Side-chain replacements in a minibinder against FlgB

The binder covers a mostly helical surface of FlgB, a flagellar basal body rod protein from a Syntrophaceae bacterium. Stretches near both ends of the target chain form a hydrophobic strip, bordered by polar and positively charged side chains. The 78-residue minibinder meets it with two helices and their connecting loop. Structures and outcomes are all computed rather than measured, with each change judged from a predicted interface.

Target sequence: MEFLFGKTIKILTSMMDFRSQKHQLISSNIANIDTPEYTSKDLQFKGLIGEAMQKQLTKTDKKHISGQFVNAGIIEGDFVDSEERVNVEKEMANLAENHLLYNLSVELLSRKLRSIKTVLNEVK

Starting binder: HHSPEQIEPAKELLEGLKPSIKKIEKNHPPDPNDRQLAKELFDVLTDIRDKFPDHPEIRKMVNEALELLRELMKKLNQ

Predicted starting complex, target first:
């Protein structure tokens, strides 16, 4: 159990960082709805691991995060220009969804911290 | 005397927590769930400190993490 605490924390923190960066992009898109020639920006997972991790987090018992995903490393994002004008209704929906996914990652990290506290009480 | 196998997992945990606190501090905007997370981080850090009282390296790492956590808590109280 203690063996993977640091890696799990790093993965969950990197997902939170991804969602925080995406929040900033969505907020910027909304702020620029009246800016001439502005096109909406997005942050996409770099590679497949971030998407697979998010699917695992949203569909399963939060206690059963796969060891394979835990060992897969750090979640990163790629900046993408959609080349489309800002659609404010889409951006607001994306903002709400992104916030929910951020909160999911926070909840999982909080549960992990409580698990670590329990293990610390057992060490001695 | 304390065994290295008890110290090494604690150091690995602390190495994970310090970057995590720093990344959370950069989050925008502040979120009520971040306040609960900060409290739980504080609890874990102080528990580590209390469980390893005679380990200067662990004490140093905990204090560094607590300084980062203090900055996060300032942001959350703005």

At the start, binder Leu13, Leu17 and Ile24 in helix 1 lie against target Ile116, Ile9 and Met16. In helix 2, binder Leu37, Leu41, Val44 and Ile48 follow the strip from target Val106 to Leu120. The loop reaches target His23, His99 and Tyr102. This design is the initial running best, on which variants are built until one displaces it.

The first variant modifies the binder through K51V, and its predicted affinity holds steady. Binder Lys51, in helix 2, only grazes the target's C-terminal end, whereas valine rests against target Val123 and Lys124. The added contact brings no evident benefit, and the starting design stays.

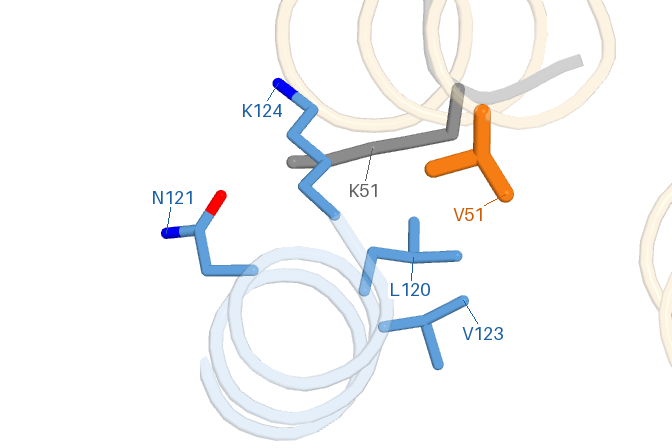
K51V, with the old side chain in gray, the new one in orange, and target Leu120, Asn121, Val123 and Lys124 in blue. The close-ups each come from a single predicted structure, whose polar contacts are dashed; a bond that most other predictions lack is treated as absent in the text.

Consider L13G, L17M and D31N. Relative to the running best, predicted affinity is sharply lowered. The two leucines had covered target Ile116 and Ile9, and the aspartate had hydrogen-bonded to target His99. The variant cannot be placed reliably. Glycine removes a hydrophobic side chain and may loosen helix 1, but its effect is not isolated.

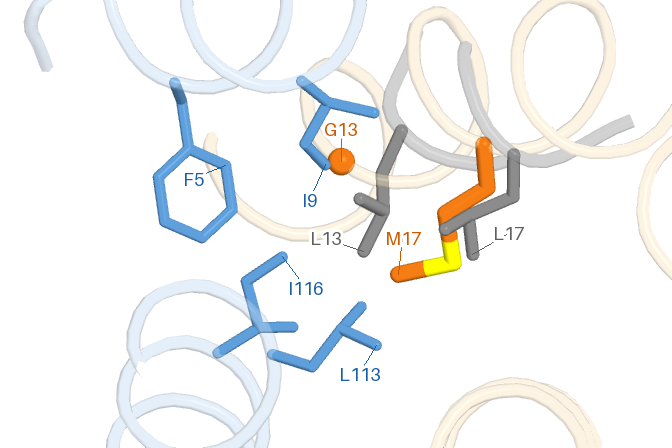
L13G and L17M, with target Phe5, Ile9, Leu113 and Ile116.

Predicted affinity for the L37M, E40Q and P53L variant goes down. In helix 2, Met37 keeps target Val106 and Leu109 but loses Met16. Binder Gln40 still hydrogen-bonds to target Ser110 but, being neutral, gives up the salt bridge to Arg114. Either loss could matter. Binder loop position 53 has no lasting target contact before or after.

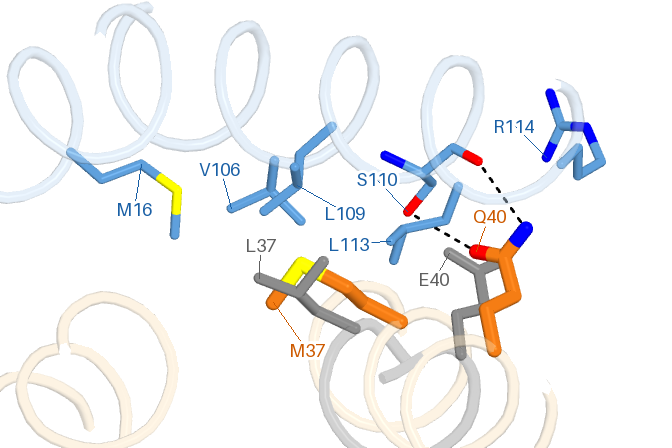
L37M and E40Q, with target Met16, Val106, Leu109, Ser110 and Arg114.

If D31E, L37I and E40V are introduced, binding is expected to weaken greatly. No dependable bound arrangement emerges. Valine cannot pair with target Arg114 as glutamate did, and two new beta-branched residues may strain helix 2, though the longer acid in the loop could also contribute.

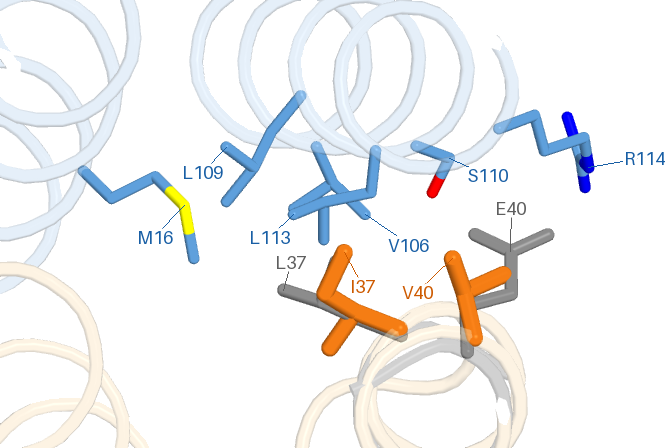
L37I and E40V, with target Met16, Val106, Leu109, Leu113 and Arg114.

I24V, E40R and D50Q in the binder: by prediction, a far poorer binder than the running best. Its position on the target is uncertain. Arginine puts a positive charge where glutamate paired with target Arg114, so repulsion is plausible. Valine also shortens the side chain that reached target Met16, while binder Asp50 had no stable partner.

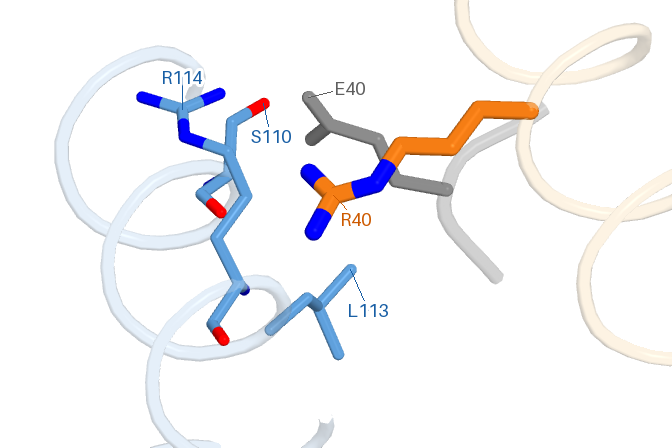
E40R, with the variant laid onto the earlier design's pose beside target Ser110, Leu113 and Arg114.

Against this target, the S20I and P29Q variant is predicted to bind better than the running best. In helix 1, Ser20 had hydrogen-bonded to target Thr13; isoleucine instead reaches target Ile9 and Leu109, spanning both target helices. In the loop, Gln29 keeps proline's contact with target His23 and adds hydrogen bonds to it and His99. Each seems suited to its surroundings, one nonpolar and one polar, and both are carried forward.

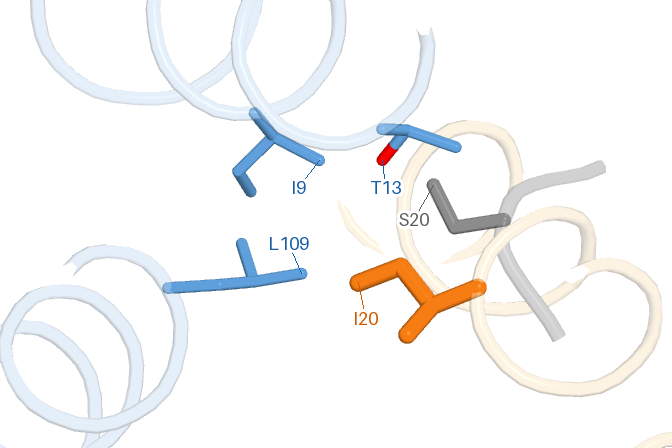
S20I, with target Ile9, Thr13 and Leu109.

The binder is next modified through G16L, and its predicted affinity rises. Glycine in helix 1 scarcely met target Ile9, while leucine lies across target Gly6, Ile9 and Lys10. It probably fills space left between two glycines, and may also steady the binder helix. Leu16 joins the running best.

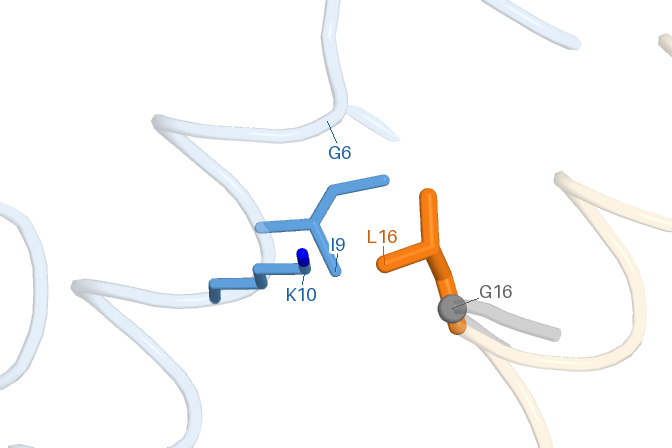
G16L, with target Gly6, Ile9 and Lys10.

Consider K23Q with L41F. Modelled affinity is greatly lowered. Binder Lys23 had touched target Thr13 and formed a salt bridge with Asp17; glutamine leaves Thr13 and hydrogen-bonds to Asp17. Binder Phe41 stays on target Leu113, but Leu16 loses target Ile9 and Ile20 loses target Leu109. The lost charge or the bulkier ring may shift helix 1.

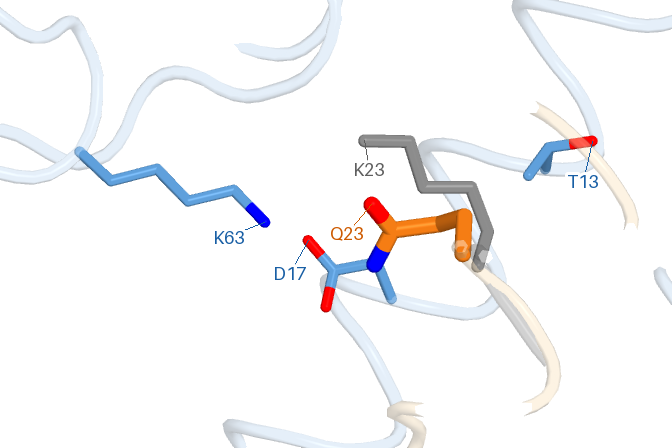
K23Q, with the old binder laid onto the new pose beside target Thr13, Asp17 and Lys63.

Predicted affinity for the D34Q variant goes down. Binder Asp34, early in helix 2, had hydrogen-bonded to target Tyr102, which glutamine hardly reaches. Binder Asp31 also loses its bond to target His99, and Leu37 its contact with target Met16. The longer side chain appears to unsettle this end of the interface.

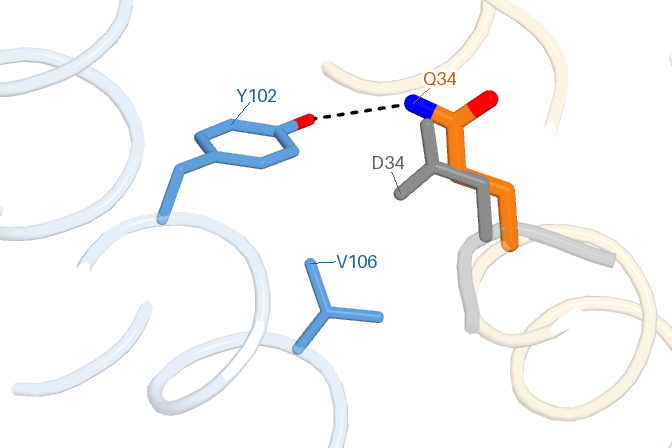
D34Q, with target Tyr102 and Val106.

If K23T and E40Y are introduced, binding is expected to stay about the same. Binder Thr23 touches target Met16 and Asp17 without lysine's salt bridge. Binder Tyr40 keeps glutamate's neighbors and exchanges its salt bridge with target Arg114 for a hydrogen bond. Neither charge pair seems indispensable, but the running best is unchanged.

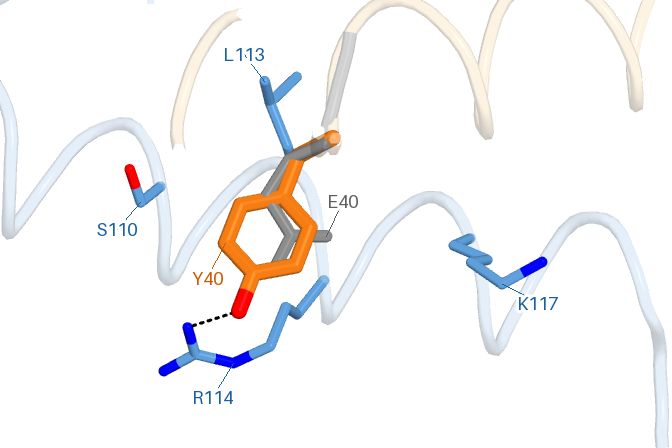
E40Y, with target Ser110, Leu113, Arg114 and Lys117.

D34S, L37F and E40D in helix 2: predicted to be on par with the running best. Serine loses the bond to target Tyr102. Phenylalanine leaves target Met16 but still covers Val106, Leu109 and Leu113, and aspartate preserves the salt bridge to target Arg114. New contacts, such as binder Ile20 with target Met16, may offset the losses. None of the replacements is kept.

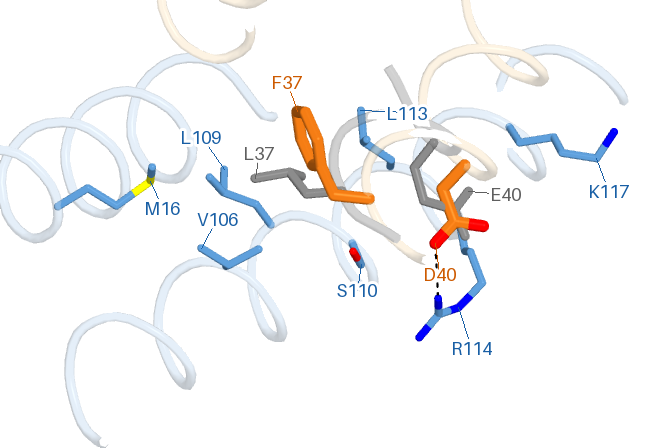
L37F and E40D, with target Met16, Val106, Leu109, Leu113 and Arg114.

Against this target, the L13V, L37T and E40F variant is computed to bind far worse, and it finds no convincing placement. The leucines had covered target Phe3 and Ile116 and the patch around Leu109. Smaller, beta-branched residues may underfill both sites, and phenylalanine offers target Arg114 neither a salt bridge nor tyrosine's hydroxyl.

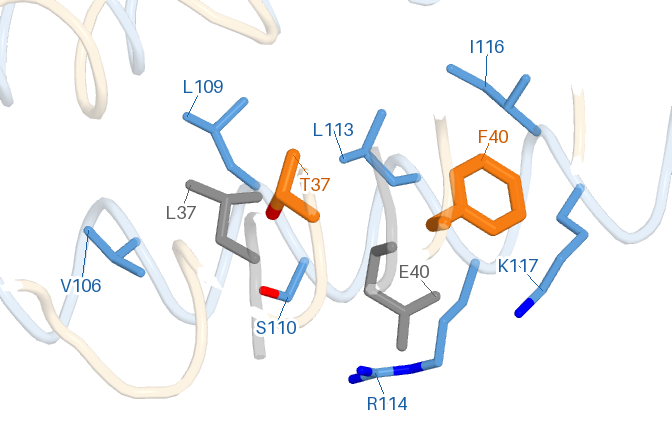
E40F and L37T, with the variant laid onto the earlier design's pose beside target Val106, Leu109, Leu113 and Arg114.

The binder is modified through L16I, and its predicted affinity falls steeply. Isoleucine retains target Ile9 but loses Gly6 and Lys10, while binder Ile20 slips off target Leu109. Since the two side chains are isomers, shape is the likely cause: branching next to the backbone seems to fit this spot poorly.

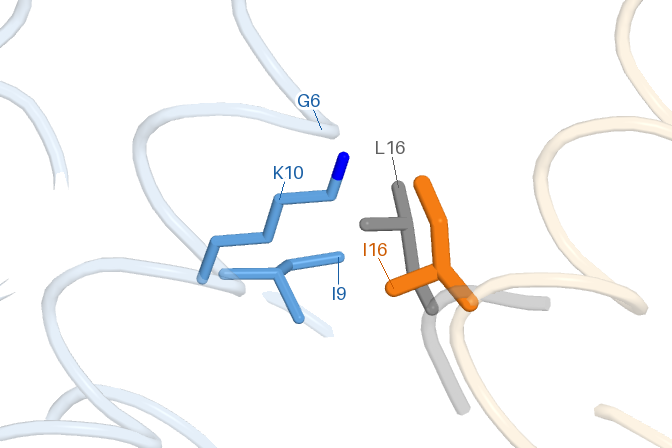
L16I, with target Gly6, Ile9 and Lys10.

Consider D31N alone. Predicted affinity is neither raised nor lowered. This loop residue keeps its hydrogen bond to target Asn103 and loses the one to His99, suggesting that neither that bond nor the negative charge is needed. The running best retains aspartate.

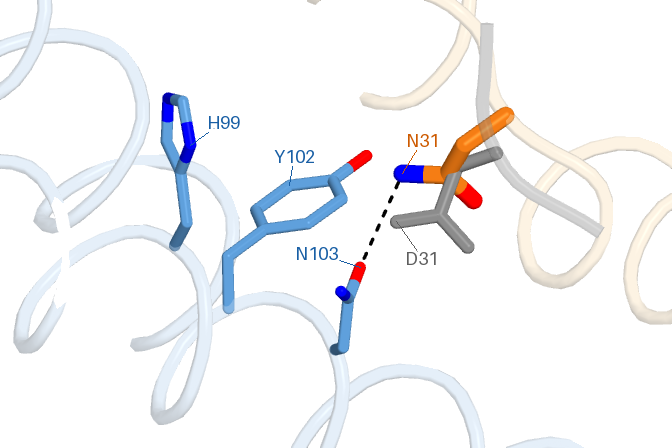
D31N, with target His99, Tyr102 and Asn103.

Predicted affinity for the L16Q and D31Y variant stays about the same. Glutamine loses target Ile9 but keeps Gly6 and Lys10, the contacts isoleucine lacked. Tyrosine trades aspartate's hydrogen bonds for one to target His23 and lies against His99 and Tyr102. One replacement may compensate for the other, and neither is adopted.

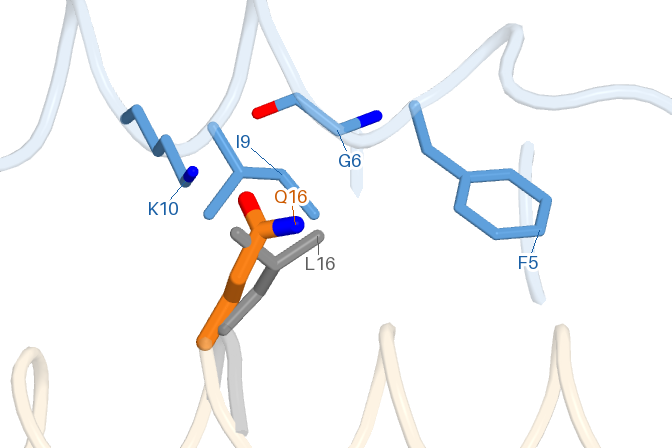
L16Q, with target Phe5, Gly6, Ile9 and Lys10.

If A10I, D31N and D47Q are introduced, binding is expected to improve. Binder Asp47 in helix 2 had only skimmed the target; glutamine hydrogen-bonds to the backbone of target Lys117 and rests on Leu120. Binder Ile10, like alanine, makes marginal contact, and Asn31 again bonds to target Asn103. As D31N alone is neutral, glutamine's longer reach is a plausible explanation, although Ile10 may contribute. All three are carried forward.

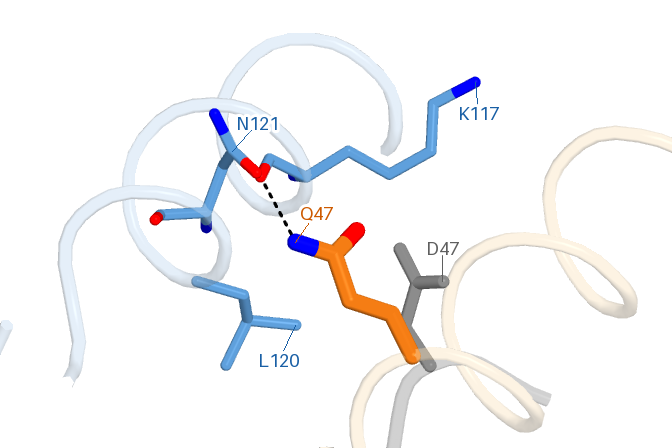
D47Q, with target Lys117, Leu120 and Asn121.

Q6E and L13K in helix 1: predicted to bind more weakly than the running best. Binder position 6 brushes target Val123 either way. Lysine keeps leucine's contact with target Ile116, adds Phe5 and forms a salt bridge with Glu2, but binder Glu40 lifts off target Ser110 and Leu113. A charge among hydrophobic neighbors may cost more than the bridge returns.

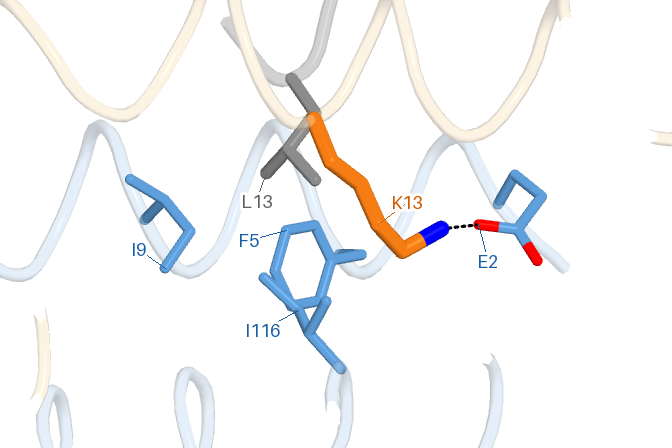
L13K, with target Glu2, Phe5, Ile9 and Ile116.

Against this target, the Q6F and Q47W variant is predicted to bind far worse. Phenylalanine settles on target Val123. Tryptophan stays on target Leu120 and hydrogen-bonds to Asn121 instead of the Lys117 backbone. Binder Val44 and Ile48 lose target Lys117 and Leu120, respectively, so the added bulk may pry helix 2 away.

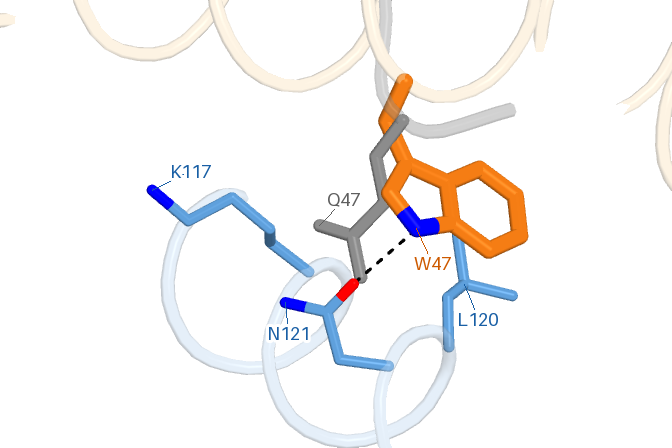
Q47W, with target Lys117, Leu120 and Asn121.

The best design overall carries A10I, G16L, S20I, P29Q, D31N and D47Q, and is predicted to bind far better than the start, with a confidently modelled interface.

Final binder: HHSPEQIEPIKELLELLKPIIKKIEKNHQPNPNDRQLAKELFDVLTQIRDKFPDHPEIRKMVNEALELLRELMKKLNQ

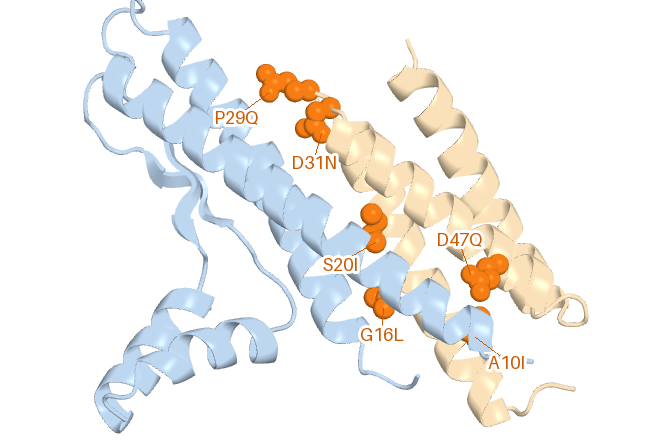
The final complex, with the target in pale blue, the binder in pale orange and side chains that differ from the start as orange spheres.

The predictions favor a continuous hydrophobic binder face: Leu13, Leu16 and Ile20 in helix 1, and Leu37, Leu41, Val44 and Ile48 in helix 2. Leucine at 16, covering target Gly6, Ile9 and Lys10, has the clearest individual support. At the edges they favor polar side chains of suitable reach: Asp34 for target Tyr102 and, on evidence from combined replacements, Gln29 for target His23 and Gln47 for the target Lys117 backbone. Binder Lys23 and Glu40 complement target Asp17 and Arg114, though threonine and tyrosine together serve about as well, and binder position 31 accepts aspartate or asparagine.

The predictions disfavor isoleucine at binder position 16 and glutamine at 34. Less certainly, because these changes come in combinations, they disfavor shrinking or charging 13, beta-branching at 37, a positive or wholly nonpolar residue at 40, and large rings at 41 or 47. Extra contacts are not enough in themselves, particularly when they displace existing ones along the hydrophobic strip.